The target was a DUF3189 domain-containing protein from Caldanaerobius, and the sequence used may represent just one domain of it. The site lay along a helical stretch and the neighboring strands and loops.

Target sequence: MKIIYTSYHGTYSSLLMAILHVYKWRSLPEYSKIFPIPLFCELSYGDLLYIGMDDKLDEIYVLGCRRLHDNIKNSLLGVQKIFKLDYDRLVFVDTQNLEDKIDMFVMKLIHLGIGKEMFKRYLYNKFREKLKNGEAYDYNL

Starting 76-residue minibinder: MRRTSRLEELVRRFFSGGNSPVGRHLLIVLLIAARILGLPEDELGSILERFRDSLKSGEDREYVRDLFKSIEEVED

Folding the sequences together gives this model.
Amino acid sequence: MKIIYTSYHGTYSSLLMAILHVYKWRSLPEYSKIFPIPLFCELSYGDLLYIGMDDKLDEIYVLGCRRLHDNIKNSLLGVQKIFKLDYDRLVFVDTQNLEDKIDMFVMKLIHLGIGKEMFKRYLYNKFREKLKNGEAYDYNL
Amino acid sequence: MRRTSRLEELVRRFFSGGNSPVGRHLLIVLLIAARILGLPEDELGSILERFRDSLKSGEDREYVRDLFKSIEEVED
Repeated sequence: MKIIYTSYHGTYSSLLMAILHVYKWRSLPEYSKIFPIPLFCELSYGDLLYIGMDDKLDEIYVLGCRRLHDNIKNSLLGVQKIFKLDYDRLVFVDTQNLEDKIDMFVMKLIHLGIGKEMFKRYLYNKFREKLKNGEAYDYNL
Repeated sequence: MRRTSRLEELVRRFFSGGNSPVGRHLLIVLLIAARILGLPEDELGSILERFRDSLKSGEDREYVRDLFKSIEEVED
């Protein structure tokens, strides 16, 4: 199976959820133990990133899709139907609802190069707290 | 990287620019088809040809037309 985690930027909630999936983590480690996370908060629209495989050999990807999540999903399902491609299931996991308005603003500052490390640490710790509060789920379980 | 540039050029020819909402959408679809679905480069051209043919007439015409219209509405 091929699993694509998607969000507007593809590089915050989607990337962290994909990492949790690949490594079978139930929580995120402290920022200092995992930093630097390659491309964390640095991917943008149209960037497709392979993260790894899970225990079932499912391939795990991340994609920044802006507002086109449903459109991309429908196009690829159409391609599979038209070309009669029926070997691997392609699954999209939209993580955008895990990102609030503050997160989106902070991501914009990071992309402009403003306070990069401080804001990455802020976003990472904020998501780590969301996991503790049950506001994000591990799809691998 | 060079494959991405070739795909970008194809989309630009087909939809009058890779920067349009439909053009950007097709670049992502082609990227996923190439890297995830493992379709060879000559079959990627077939994806574009079938989308174009569906817009003119065909079994999937209304589906493809509605999809492209919704892409343009989202990006506006």

Every structure and outcome here was computed, so anything said about binding is a prediction and not a measurement.

Round 1 made the binder edits His25Phe, Ile36Leu and Leu37Phe in helix 2, and Tyr63Glu in a loop. The old residues had no assignable contacts, since the starting binder could not be placed reliably. The variant outperformed it in silico and became the working design. Phe25 lay against target Leu68, Asn71, Ile72 and Ser75. Leu36 met target Ile4, Leu48, Tyr61 and Leu76, with a backbone hydrogen bond to Lys2. Phe37 reached target Lys2, Gln80, Leu85 and Leu90, while Glu63 grazed target Ile82. Burial of nonpolar surface probably helped, though no edit could be credited alone.

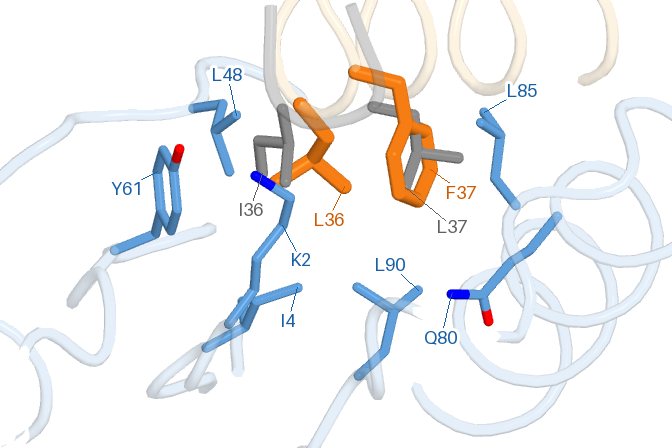
Ile36Leu and Leu37Phe near target Lys2, Ile4, Leu48, Tyr61, Leu85 and Leu90, with old side chains gray, new ones orange and target residues blue. Throughout, dashed lines are the polar contacts of just the one model drawn; a bond that most other predictions lack is treated as absent in the text.

Round 2 combined Val29Leu and Phe37Gly in helix 2. Val29 had rested on target Ser75, and Phe37 on target Lys2, Gln80, Leu85 and Leu90. The pair was computed to be strongly unfavorable, and the binder's placement became uncertain. Glycine removes the ring and tends to loosen a helix, although crowding by leucine may also have contributed.

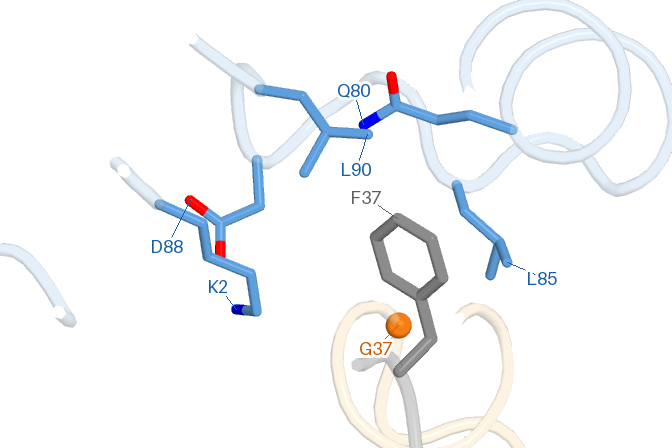
Phe37Gly beside target Lys2, Gln80, Leu85 and Leu90.

Round 3 brought Arg35Pro, Phe37Tyr, Ile47Val and Leu67Ile. Arg35 had hydrogen-bonded to the backbone of target Leu48, and Phe37 occupied the patch around target Leu85. Ile47, in helix 3, touched target Phe83, and Leu67, in helix 4, touched target Ser75, Val79 and Ile82. By the score this variant was far inferior, with no dependable pose. Proline within helix 2 was an obvious suspect, but the other edits could not be cleared.

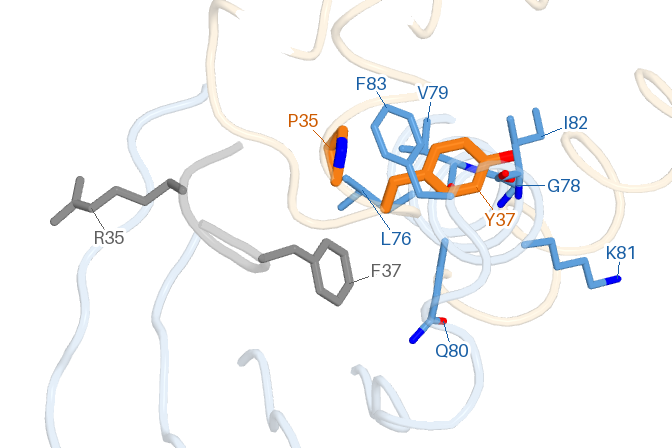
Phe37Tyr and Arg35Pro, laid onto the earlier design's pose, with target Leu76, Val79, Gln80 and Phe83.

In round 4, Arg35Gln replaced that hydrogen-bonding arginine, and Asp76Thr changed a terminal residue with no persistent target contact. The score was essentially unchanged, and the working design was retained. Gln35 still leaned on target Leu48 without the hydrogen bond, and Thr76 stayed clear, suggesting that the bond was dispensable.

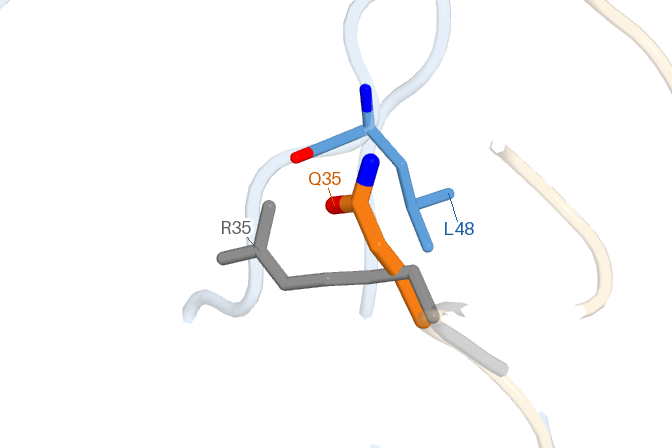
Arg35Gln beside target Leu48.

Round 5 tried Ile28Lys, Val29Pro, Ile47Val and Leu67Lys. Ile28 had contacted target Tyr45, while the others lay on target Ser75, Phe83 and the Ser75–Val79–Ile82 face, respectively. The combination underperformed in silico and could not be docked with confidence. Charges at nonpolar contacts and a helix-breaking proline were both plausible causes.

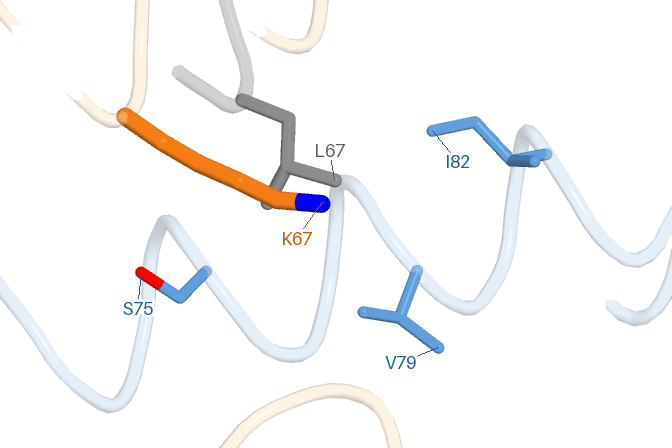
Leu67Lys, laid onto the earlier design's pose, near target Ser75, Val79 and Ile82.

Round 6 introduced Ile28Met, Ile32Arg, Ile47Leu and Leu67Phe. Ile32, in helix 2, had sat among target Leu48, Leu63 and Leu76, and the others touched target Tyr45, Phe83 and the face around Val79. The set was computed to be unfavorable, leaving no trustworthy pose. Arginine among leucines seemed the likeliest problem, since burying a charge is costly.

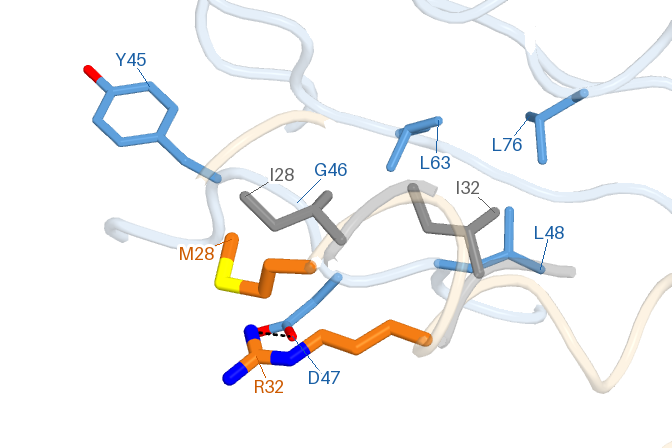
Ile32Arg and Ile28Met near target Tyr45, Leu48, Leu63 and Leu76.

Round 7 took Ile47Leu alone, at the contact with target Phe83. It was superior by the score and was carried forward. Leu47 kept that contact, while binder Ile32 traded target Leu48 for Gly46 and binder Leu36 gained target Leu90. Leucine's different branching may have let the helices settle better. A useful edit had evidently been hidden in round 6.

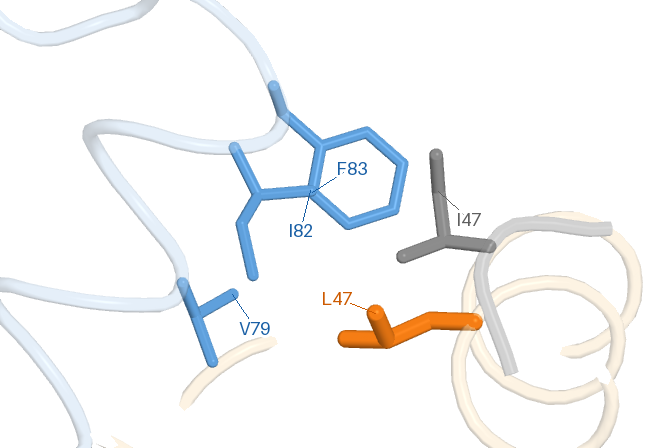
Ile47Leu with target Val79, Ile82 and Phe83.

Round 8 made Glu63Val, where the loop glutamate had only brushed target Ile82. The variant underperformed in silico. Val63 touched target Gly78, Lys81 and Ile82, and binder Ser70 met target Asn71, but binder Leu36 lost target Leu90 and binder Leu39 lost target Leu85. The local gain may have come at the expense of seating at the other end of the site.

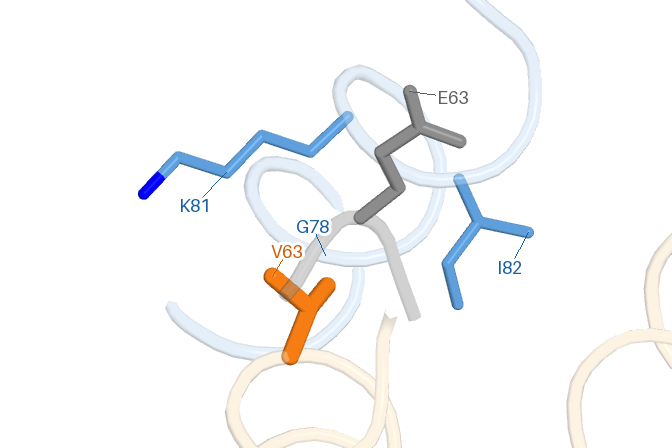
Glu63Val near target Gly78, Lys81 and Ile82, with the old binder laid onto the new pose.

Round 9 tested Leu67Phe by itself. In the working design, Leu67 now touched only target Ser75. The edit was computed to be favorable and was kept. Phe67 spread across target Ser75, Gly78, Val79 and Ile82, and binder Ala33 and Val64 gained target Val79 and Ile82, respectively, although binder Ser70 lost a backbone hydrogen bond to target Asn71. Glycine leaves a hollow on a helix surface, and the ring probably covered it better than leucine could.

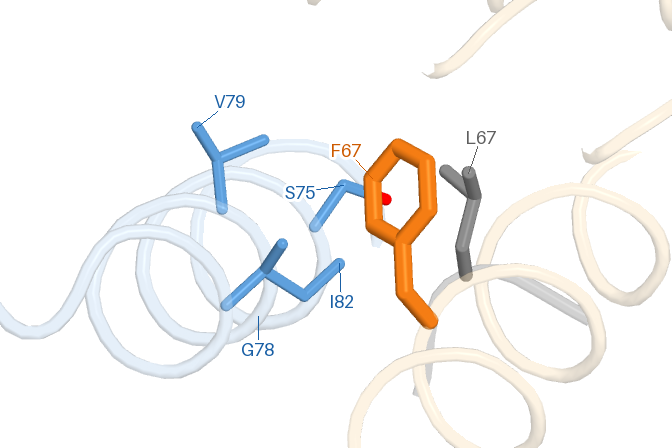
Leu67Phe against target Ser75, Gly78, Val79 and Ile82.

Round 10 comprised Phe25Ile, Val29Ala, Leu36Ala and Leu44Ala. Phe25 had covered the patch around target Ile72, and Val29 touched target Ser75. Leu36 met target Lys2, Ile4, Leu48, Tyr61 and Leu90, and Leu44, in helix 3, met target Phe83. The variant underperformed badly in silico, and its position was unresolved. Shrinking all these side chains presumably removed too much buried surface.

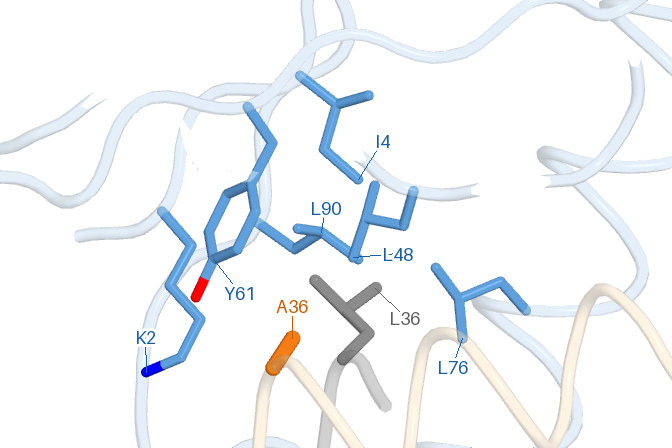
Leu36Ala among target Lys2, Ile4, Leu48, Tyr61, Leu76 and Leu90.

Round 11 paired Glu43Gln, at a helix 3 contact with target Phe83, with Glu72Lys, at a helix 4 position without steady target contact. Superior by the score, this became the working design. Gln43 still touched Phe83 and Lys72 made no lasting contact, so the contacts did not explain the gain. A neutral amide might suit the aromatic neighbor, or the shift in overall charge might have helped.

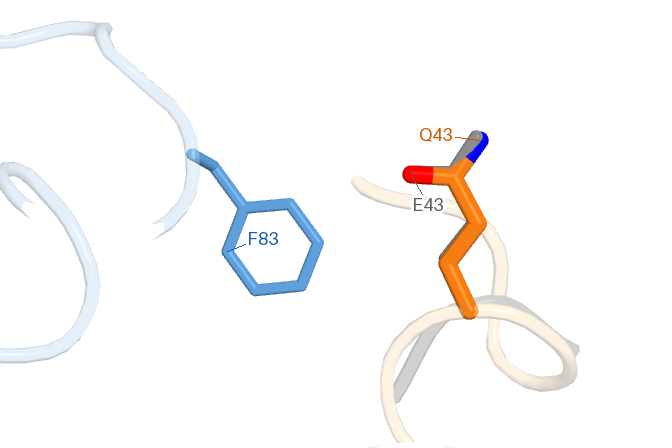
Glu43Gln beside target Phe83.

In round 12, Ile71Val shortened a helix 4 residue that skimmed target Ser75. The result was inferior by the score. Val71 made the same faint contact, while binder Val74 moved from target Leu68 to Asn71. The missing methyl group may have helped position the end of the helix.

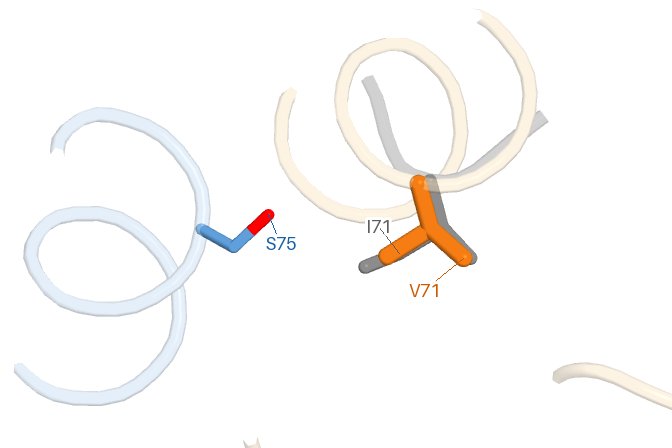
Ile71Val near target Ser75.

Round 13 made Leu47Val, with the leucine by then resting on target Ile82. This single edit was computed to be strongly unfavorable. Val47 touched target Phe83 instead, and binder Val74 lost target Leu68. With leucine ahead of both isoleucine and valine, the position seemed to prefer reach without branching next to the backbone, a shape that also suits helices.

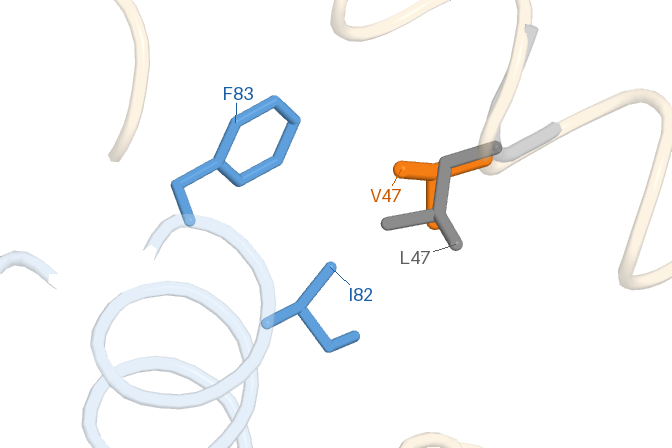
Leu47Val with target Ile82 and Phe83.

Round 14 joined Gln43Tyr to Glu73Thr. Gln43 had touched target Phe83, and Glu73, in helix 4, had grazed target Asn71. Together they underperformed in silico. Thr73 hydrogen-bonded to Asn71, but Tyr43 held no steady contact. Binder Leu36 and Phe37 gained target Lys2 interactions, while Phe37 lost target Val79, Leu39 lost target Phe83, and Leu47 shifted from target Ile82 to Phe83. The new hydrogen bonds apparently did not compensate for the disturbed packing.

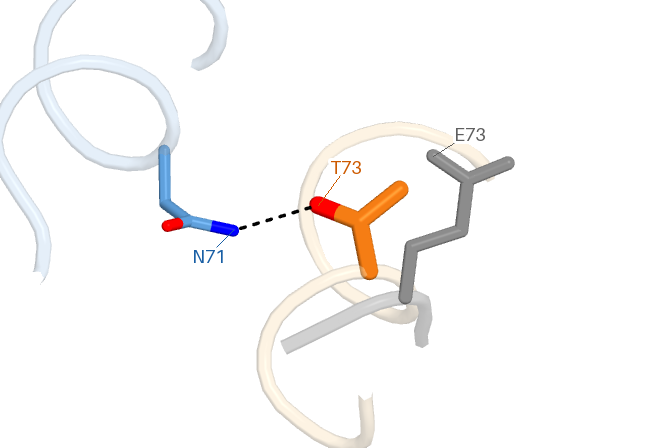
Glu73Thr beside target Asn71.

Round 15 made Leu27Ser, at a helix 2 position with no stable target contact, and Ser70Asn, where helix 4 lightly touched target Ser75. The pair was computed to be unfavorable. Asn70 hydrogen-bonded to Ser75 and the backbone of target Asn71, and binder Phe51 and Arg61 reached target Ile82. However, binder Leu39 lost target Leu85, Gln43 lost target Phe83, and Leu47 slid from Ile82 to Phe83. Ser27 remained off the interface, where it may have weakened the binder's own core.

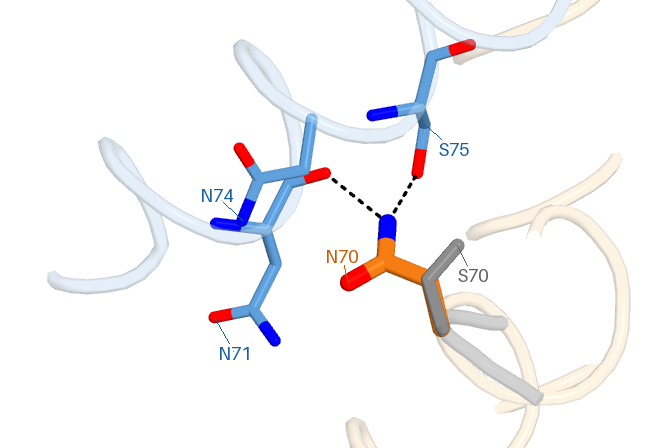
Ser70Asn with target Asn71, Asn74 and Ser75.

Round 16 combined Phe25Trp, Leu30Pro, Leu44Gln and Phe67Leu. The phenylalanines had covered the target helix around Ile72 and Gly78, Leu30 had brushed target Val79, and Leu44 had touched target Phe83. The variant was far inferior by the score and had no credible pose. It undid the gain from Phe67 and put proline into helix 2, so tryptophan could not be judged separately.

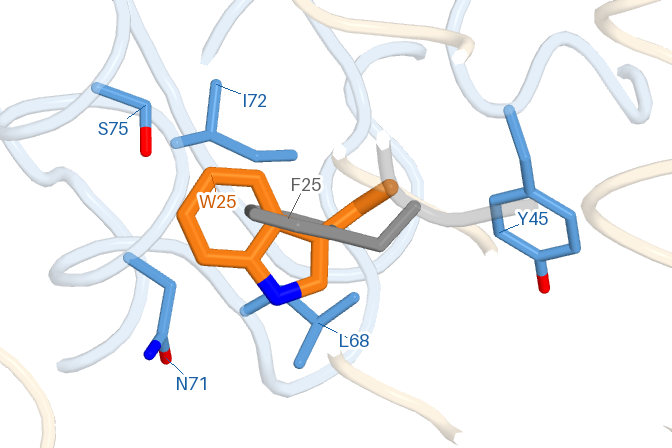
Phe25Trp near target Tyr45, Leu68, Asn71, Ile72 and Ser75.

Round 17 made Glu49Arg in helix 3 and Asp60Val in a loop, neither old residue having a steady target contact. The variant outperformed the working design in silico and replaced it. The new residues also stayed off the target, so contacts offered no explanation. Removing negative charge or stabilizing the binder's fold were both possibilities.

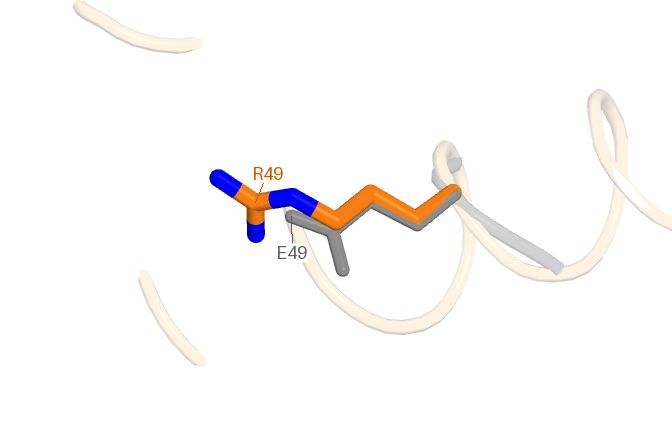
Glu49Arg, with no target residue close enough to be drawn.

Round 18 tried Phe25Val, Val29Tyr, Ile32Val and Phe67Gln. The rings and Val29 had converged on target Ser75 and its neighbors, while Ile32 met target Gly46, Leu63 and Leu76. The computed effect was strongly unfavorable, and no placement was convincing. Losing both rings while crowding position 29 probably spoiled the fit along the target helix.

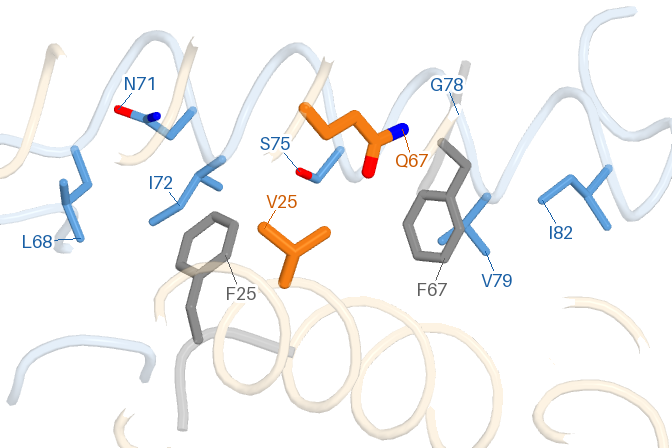
Phe67Gln and Phe25Val, laid onto the earlier design's pose, near target Leu68, Ile72, Ser75, Val79 and Ile82.

Round 19 made Glu73Ala, at the glancing contact with target Asn71. It was inferior by the score. Ala73 still grazed Asn71, and binder Glu63 gained target Lys81 and Ile82, which did not account for the decline. Both variants lacking Glu73 had lost ground, hinting at a role for its charge or length.

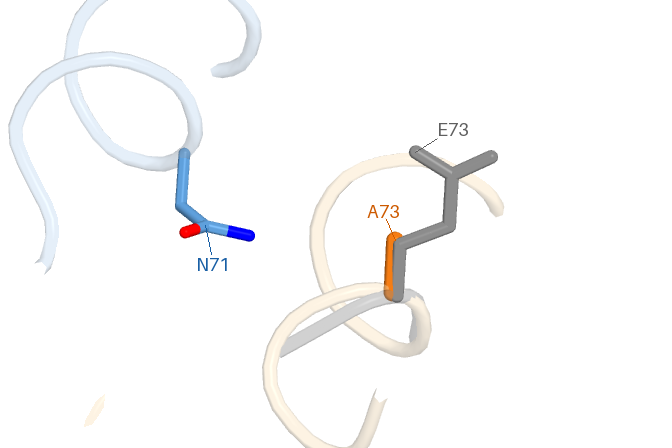
Glu73Ala beside target Asn71.

The best design overall came from round 17 and carried His25Phe, Ile36Leu, Leu37Phe, Glu43Gln, Ile47Leu, Glu49Arg, Asp60Val, Tyr63Glu, Leu67Phe and Glu72Lys. It far outperformed the start in silico, with a confidently predicted interface.

Its sequence: MRRTSRLEELVRRFFSGGNSPVGRFLLIVLLIAARLFGLPEDQLGSLLRRFRDSLKSGEVREEVRDFFKSIKEVED

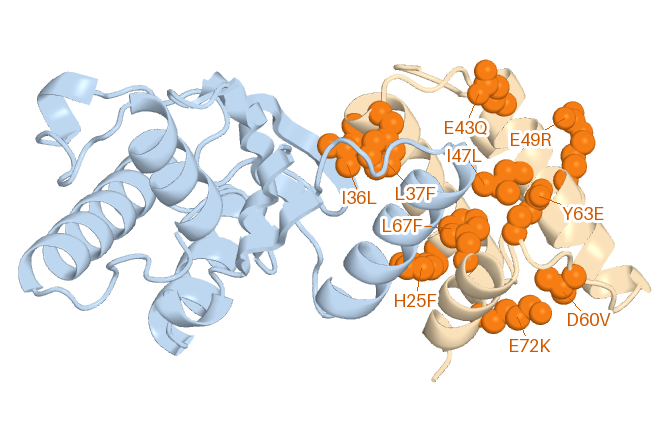
The whole final complex, with the target pale blue, the binder pale orange and side chains that differ from the start as orange spheres.

The predictions favored a largely nonpolar face wrapped around the target helix from Asn71 to Phe83. Binder helix 2 supplied much of it, with Phe25 over target Leu68 and Ile72, Ile28 on Tyr45, and compact Val29 and Ala33 against Ser75 and Val79. Binder Ile32 met target Leu63 and Leu76, Leu36 reached the strands, and Phe37 lay against Leu85 and Leu90. These preferences rested on grouped edits and modelled contacts. Single edits gave firmer support for leucine at binder position 47, beside target Ile82 and Phe83, and phenylalanine at 67, over target Gly78 and Val79. They also favored keeping binder Glu63, Ile71 and Glu73. Binder Leu39, Gln43 and Leu44 surrounded target Phe83.

Replacing certain other acidic residues was favored, for uncertain reasons. The predictions argued against proline or glycine in helix 2, charges within the nonpolar face, shrinking its main side chains, and adding peripheral hydrogen bonds at the expense of the central packing.